User: The target is methionine--tRNA ligase: MVTHDDFKKIEIRVGEILSAERLEGSEKLLKLSVDLGEERPRQVIAGIAPFFLDPFVLVGKRCAFAANLEPRQILGEISEAMILAAASKQSLSLLEVGSAIPSGMLIR

The starting binder is a nanobody, numbered sequentially along its chain: QVQLQESGGGLVQAGDSLRLSCTTSGSIFGIFTMGWFRQAPGEEREFGASILGDGSADYADSVKGRFTISRDNAKNTVYLQMNSLKAEDTAVYYCAAAVTLKESPDEVRLYWGQGTQVTVSS

Computed backbone of the complex, before any changes:
Amino acid sequence: MVTHDDFKKIEIRVGEILSAERLEGSEKLLKLSVDLGEERPRQVIAGIAPFFLDPFVLVGKRCAFAANLEPRQILGEISEAMILAAASKQSLSLLEVGSAIPSGMLIR
Amino acid sequence: QVQLQESGGGLVQAGDSLRLSCTTSGSIFGIFTMGWFRQAPGEEREFGASILGDGSADYADSVKGRFTISRDNAKNTVYLQMNSLKAEDTAVYYCAAAVTLKESPDEVRLYWGQGTQVTVSS
């Protein structure tokens, strides 16, 4: 079981997707550049490609990201955060935030 | 093996409507997304619209409000209702689907139809 103190260790923040493209060599992964309210965007590798025939539709969306995970190497690329989504085999819903909320805002 | 078959293209006048359809058939385990792209002469193929299994849809800005995408999951068919057509909508319209095969249910592949011509005269 996870305690409340354990859960509080995870930082979930608003991020704006600045770019999105299919990752070469993968049919499941997108490479995202994400503004999390920091000096530089972060790169995020996400397993959501099957749900987005044109990844460009993601540009400008403001979504929830887990922002304090250890970076992971995936197919030779570094993933610096994790996009949050609810998915089934037939559908995916990104956790989107309205336009009034700044990038980097903590979600609690 | 998966095949996408488009229909419904043709020649219409500006302001008219058309409905395209596309049926996906073959050894299908699942279909994630279905959609429509288009390619005008001398241009690159561009996104038009896509739709998930739950009916959630995305549209290119150039067609938003005029085109409506829908799908019939029981028939593995996607439709594009195109209203208020303009000369700039003239293109070959391609159906696309992100599919998993029965023999490889963890392997997603993107399949394309052969295209159907839509011509809008002014």

All structures and binding outcomes here are computed, not measured. For the first round, does D106Y in the binder's CDR3 improve affinity over the starting baseline?

Reply: No, predicted affinity is far poorer. D106 hydrogen bonds through its backbone to target K28, while the tyrosine variant has no reliable placement on the target. The ring may disturb the loop shape that presents this backbone.

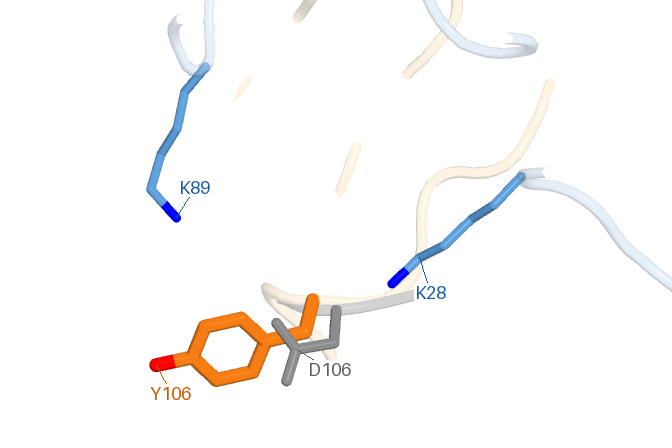
D106Y overlaid on the earlier pose near target K28 and K89, with the old side chain gray, the new one orange and target residues blue. Dashes in these pictures mark polar contacts in a single prediction; the text counts only contacts that most of the models share.

User: Would D54R in the binder's CDR2 make binding worse or better?

Reply: Far worse, by prediction. Binder D54 hydrogen bonds to target S91 and rests against it. With arginine, no convincing complex emerges, suggesting that a long, positive side chain is a poor match for this close polar contact.

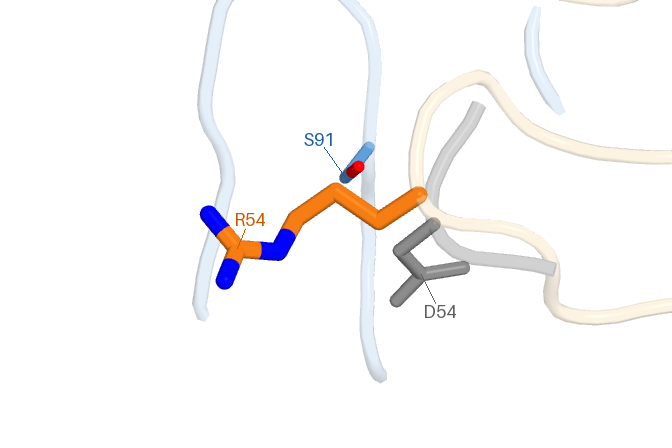
Binder D54R beside target S91.

User: Would D106W be preferred over the baseline for engaging the target?

Reply: No, the baseline is predicted to bind far better. Where aspartate allows the backbone bond to target K28, tryptophan leaves the binding arrangement uncertain. As with tyrosine, aromatic bulk or the loss of negative charge near the lysine could be responsible.

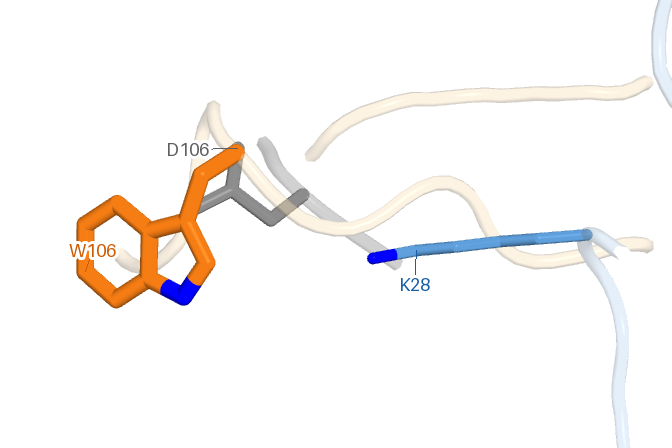
Binder D106W beside target K28.

User: True or false: A96S with D106P, both in CDR3, makes a weaker binder.

Reply: True, modelled binding is much weaker. A96 only grazes target L53, D106 bonds to target K28, and the variant cannot be placed with confidence. Proline restricts the backbone and might distort the loop, though this round cannot separate the two replacements.

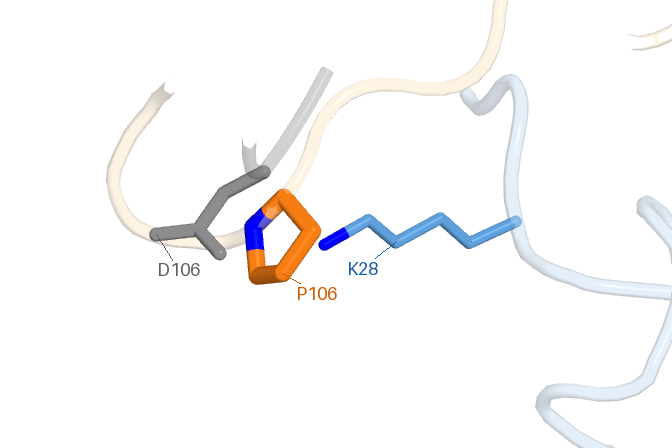
Binder D106P overlaid on the earlier pose near target K28.

User: Might M34S in CDR1 be expected to bind more poorly?

Reply: Yes, poorer binding is expected. M34 hardly reaches target L53, yet the serine variant has no dependable bound position. This residue usually points into a nanobody's core, so a small polar side chain may give the loop too little support.

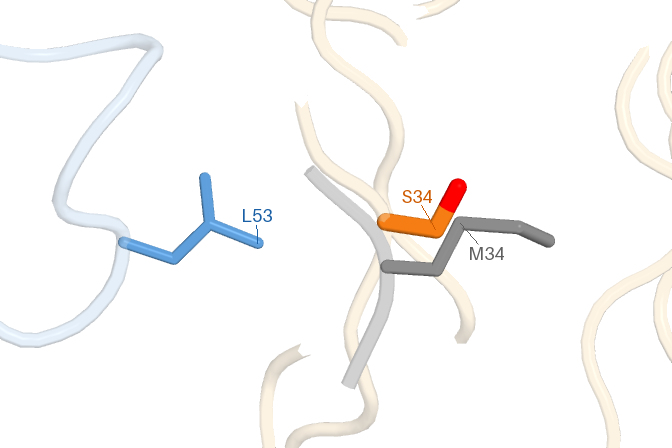
Binder M34S near target L53.

User: Does A96I with V108E, both in CDR3, favor binding or disfavor it?

Reply: The pair strongly disfavors predicted binding. A96 skims target L53 and V108 lies against target K28 and P50, but the variant has no clear docking arrangement. Glutamate may be costly to bury against proline, even near a lysine, or isoleucine may crowd its surroundings.

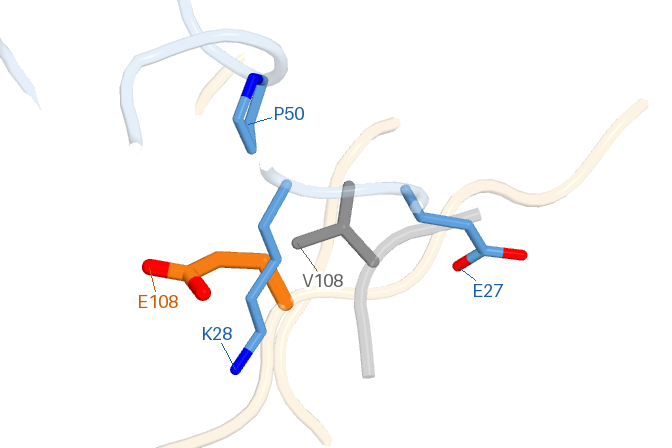
Binder V108E with target E27, K28 and P50.

User: Does T33D in CDR1 give better affinity than the baseline?

Reply: No, computed affinity is far poorer. T33 hydrogen bonds to the backbone of target P50 and sits against target L53. With aspartate, the complex is poorly defined. A carboxylate cannot donate a hydrogen bond as a hydroxyl does, and its charge probably suits these nonpolar neighbors badly.

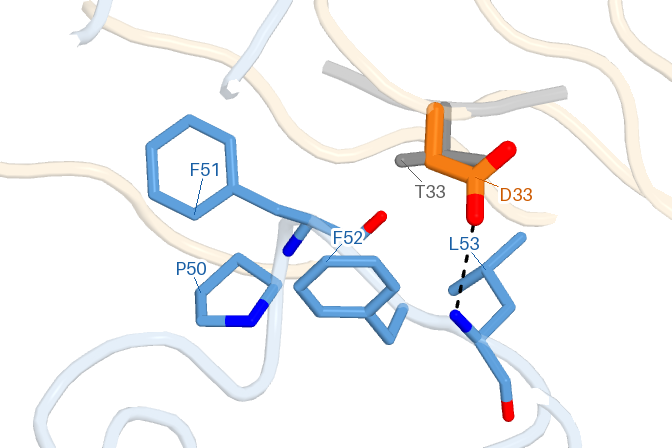
Binder T33D with target P50, F51, F52 and L53.

User: Would M34T make binding worse or better?

Reply: Better, by prediction, and M34T enters the baseline. Threonine, like methionine, only brushes target L53, so the contacts do not explain the gain. Since serine fares worse here, threonine's branching and extra methyl group may help support CDR1.

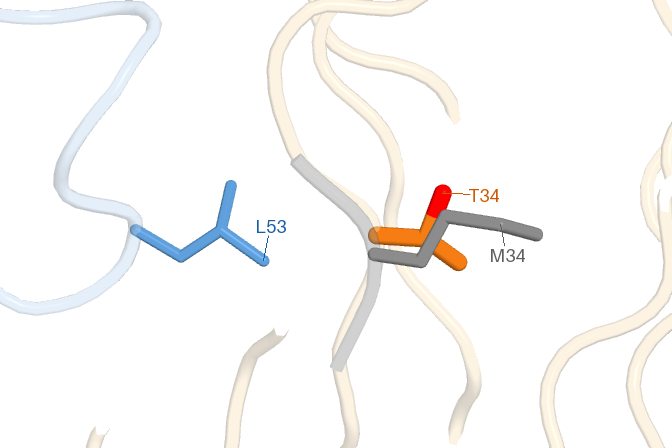
Binder M34T near target L53.

User: Would L52I with D54N, both in the binder's CDR2, be preferred over this baseline?

Reply: Yes, the variant is predicted to bind better, and both replacements carry forward. Binder L52 contacts target F51, and isoleucine keeps that contact while also reaching target L92. Binder D54 simply rests against target S91 in the M34T baseline, whereas N54 also bonds to it through its own backbone. Broader hydrophobic contact and a compact, neutral polar group could each help, but neither is tested alone.

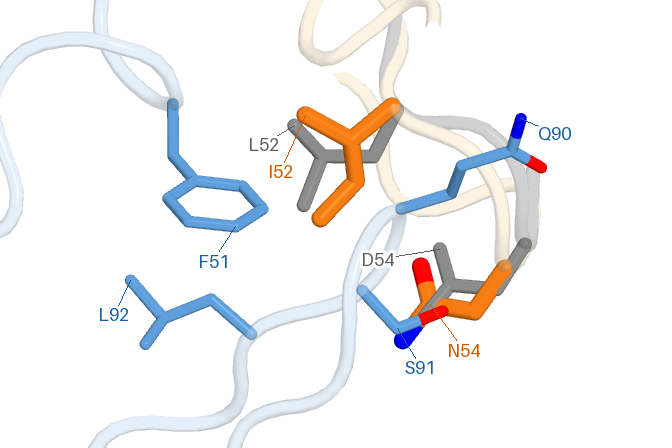
Binder L52I and D54N with target F51, Q90, S91 and L92.

User: True or false: T33Y in CDR1 with G53W in CDR2 weakens binding.

Reply: True, predicted binding is far weaker. T33 now bonds to the backbone of target P50 and F51 and nestles against target F51 and L53, while G53 shares a backbone-to-backbone hydrogen bond with target Q90. The variant finds no reliable fit, plausibly because such close approaches leave little room for rings.

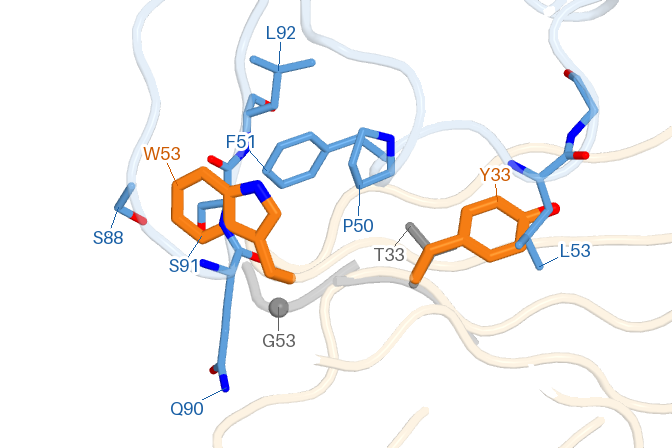
Binder T33Y and G53W overlaid on the earlier pose, with target residues including P50, F51, L53 and Q90.

User: Might L110S in CDR3 be expected to bind more poorly?

Reply: No, similar binding is expected, and the baseline keeps L110. Leucine makes only glancing contact with target L53, and serine makes equally faint contact with target E27. The position seems too peripheral for this change in size and polarity to matter much.

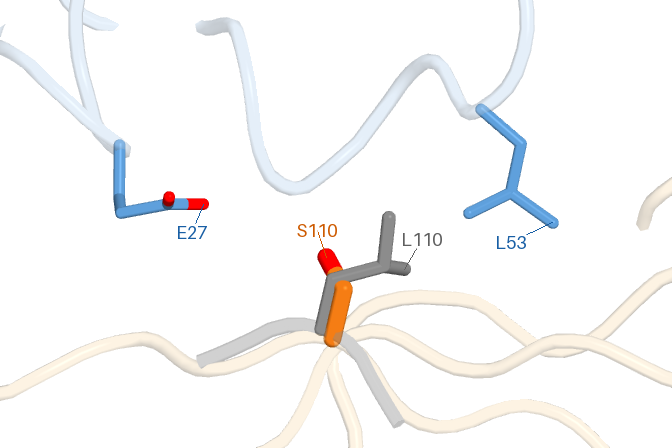
Binder L110S with target E27 and L53.

User: Does G30I in CDR1 favor binding or disfavor it?

Reply: It favors modelled binding and joins the baseline. Glycine scarcely meets target Q90, whereas isoleucine settles against target K89. Lysine has a long hydrocarbon stem beneath its charged tip, which likely offers the new side chain a nonpolar surface.

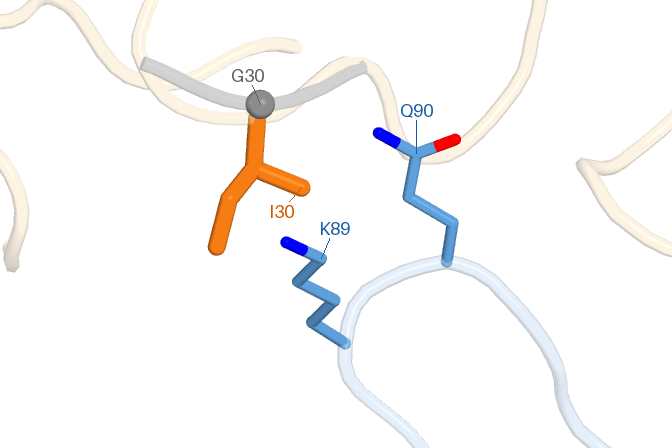
Binder G30I with target K89 and Q90.

User: Does F29Y in CDR1 give better affinity than this baseline?

Reply: No, predicted affinity is about equal, so the baseline stays. F29 touches target K89 in the starting design but has no consistent target contact at this stage. Tyrosine adds a hydrogen bond to that lysine, which may bring little because water competes for both partners.

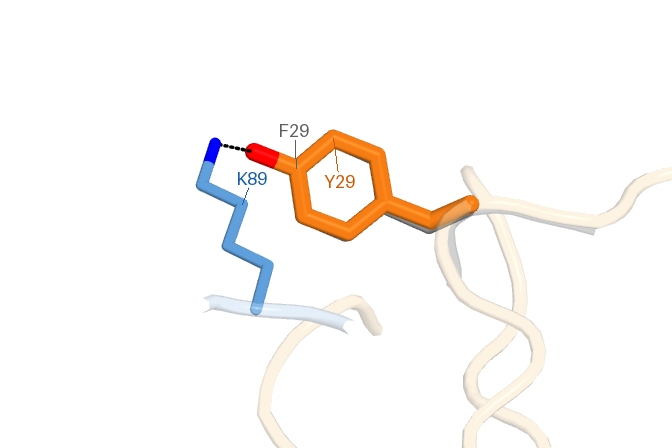
Binder F29Y beside target K89.

User: Would F29Y together with T33S make binding worse or better?

Reply: Better, by prediction, and both enter the baseline. Y29 again gains the bond to target K89. S33 retains threonine's bond to the backbone of target P50 and its packing against target F51 and L53, but gives up the bond to the F51 backbone. Because F29Y alone changes little, the gain points to T33S, by itself or in concert with Y29. Keeping the hydroxyl while shedding a methyl group may ease a tight fit.

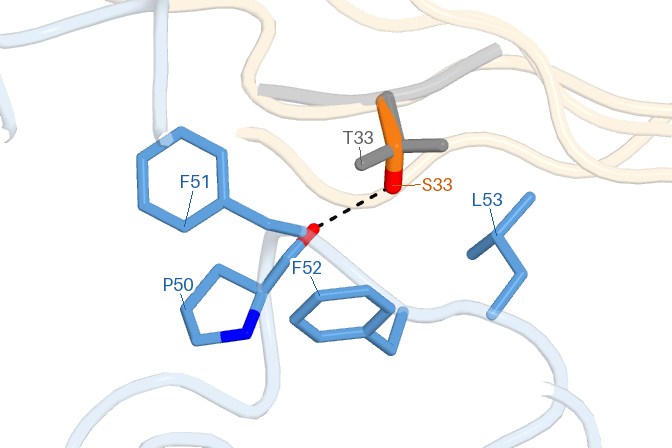
Binder T33S with target P50, F51, F52 and L53.

User: Would S33P with S50Y, in the binder's CDR1 and CDR2, be preferred over the baseline?

Reply: No, the baseline is expected to bind far better. Both serines touch target L53, and S33 also contacts target F51 and bonds to target P50. The variant's placement is uncertain. Proline removes the bonding hydroxyl and tyrosine adds bulk beside the leucine, so either could be at fault.

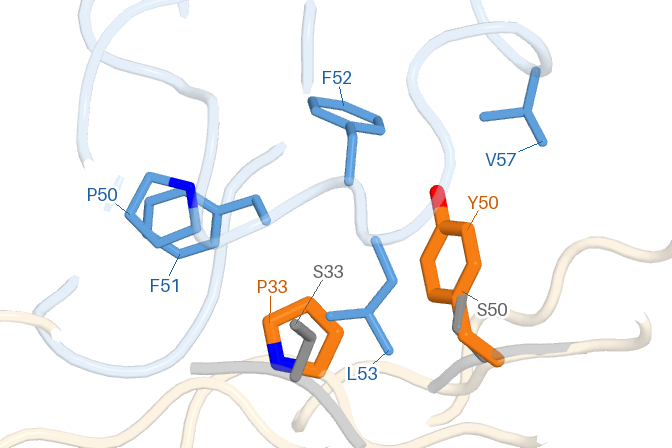
Binder S33P and S50Y with target P50, F51, F52, L53 and V57.

User: True or false: S50P with D58S, both in the binder's CDR2, weakens binding.

Reply: True, computed binding is much weaker. Binder positions 50 and 58 still touch target L53 and V57 respectively, and framework F37 gains contact with target D54. However, binder I52 loses target S91 and L92, and binder G53 loses its backbone bond with target Q90. The pair appears to shift CDR2, perhaps through proline's backbone constraint, so the losses fall away from the replaced residues.

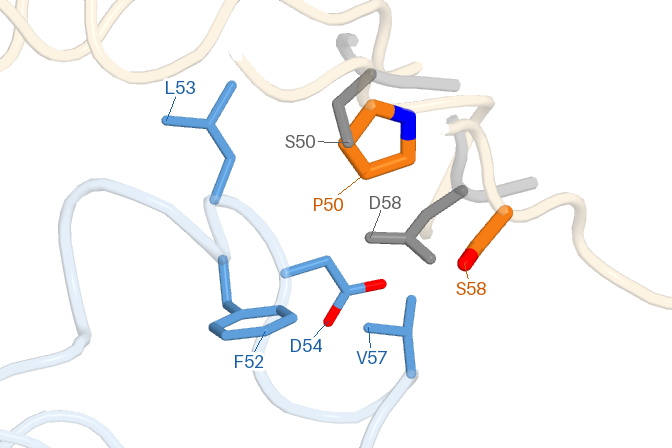
Binder S50P and D58S with target F52, L53, D54 and V57.

User: Might S33W be expected to bind more poorly?

Reply: Yes, far poorer binding is expected. Serine fits against target F51 and L53 while bonding to the backbone of target P50, but tryptophan yields no trustworthy complex. This lone replacement supports the idea of a cramped site suited to a small, hydroxyl-bearing residue.

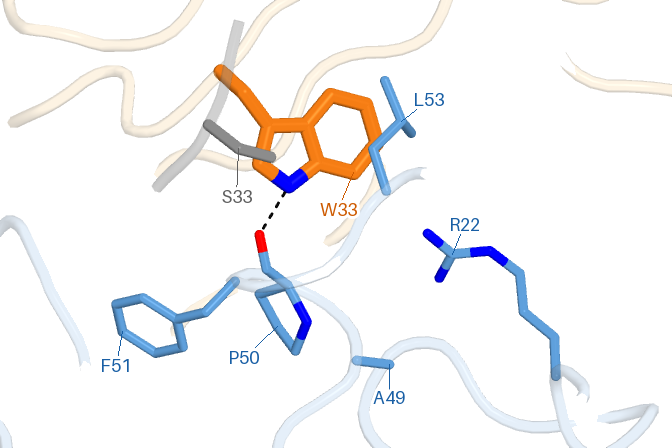
Binder S33W with target R22, A49, P50, F51 and L53.

User: Does F32I with S33F, both in CDR1, favor binding or disfavor it?

Reply: The pair strongly disfavors predicted binding. F32 covers target P50 and F51 next to the hydrogen bond from S33, and the variant has no well-defined binding mode. Isoleucine gives up a flat aromatic face, while phenylalanine probably crowds position 33. Their separate effects remain unknown.

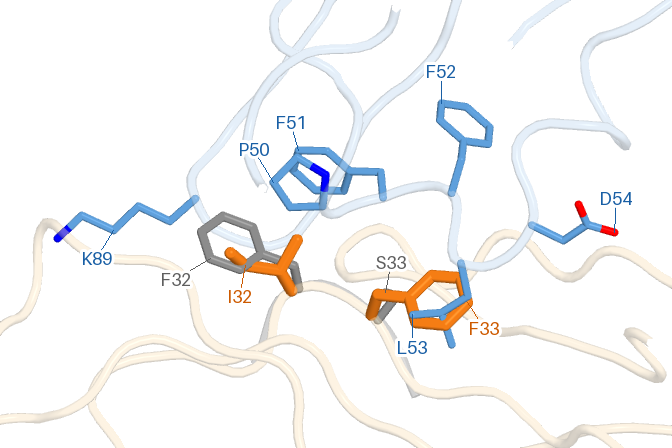
Binder F32I and S33F overlaid on the earlier pose, with target residues including P50, F51 and L53.

User: Which design is best overall?

Reply: The one carrying F29Y, G30I, T33S, M34T, L52I and D54N. It is predicted to bind far better than the start, and its interface is modelled with confidence.

Its sequence is: QVQLQESGGGLVQAGDSLRLSCTTSGSIYIIFSTGWFRQAPGEEREFGASIIGNGSADYADSVKGRFTISRDNAKNTVYLQMNSLKAEDTAVYYCAAAVTLKESPDEVRLYWGQGTQVTVSS

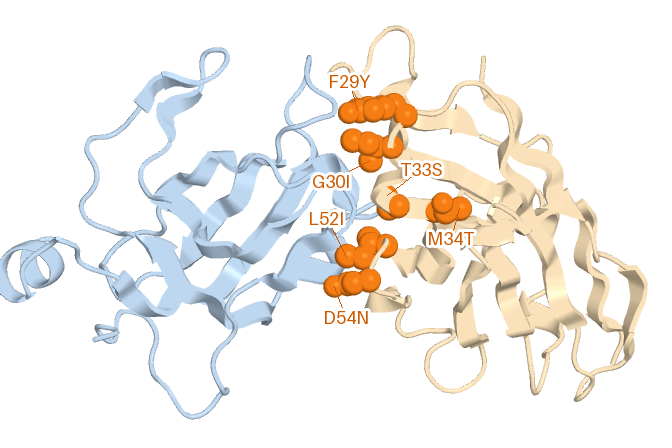
The whole final complex, with the target pale blue, the binder pale orange and side chains that differ from the start as orange spheres.

User: What does this target want from a binder?

Reply: The predictions favor a close fit around target P50, F51 and L53. Binder F32 supplies an aromatic face, A98, S50 and framework F37 add packing, and position 33 does best with a small hydroxyl side chain that bonds to the target backbone. Next door, position 34 favors threonine over methionine or serine despite minimal contact. Binder F47 and D58 extend the interface to target V57.

Along target K89 to L92, the favored design has hydrophobic isoleucines at binder positions 30 and 52, glycine at 53 for the backbone bond, and compact, neutral asparagine at 54. The bond from binder Y29 adds little alone. Near target K28, binder D106 fares better than every alternative tried, with nonpolar V108 packing alongside.

The predictions argue against tryptophan or aspartate at binder position 33, aromatic rings at 106 and arginine at 54. They also disfavor other rings at 33, prolines at 33, 50 or 106, bulk at 50 or 53, and glutamate at 108, although that evidence comes only from paired replacements.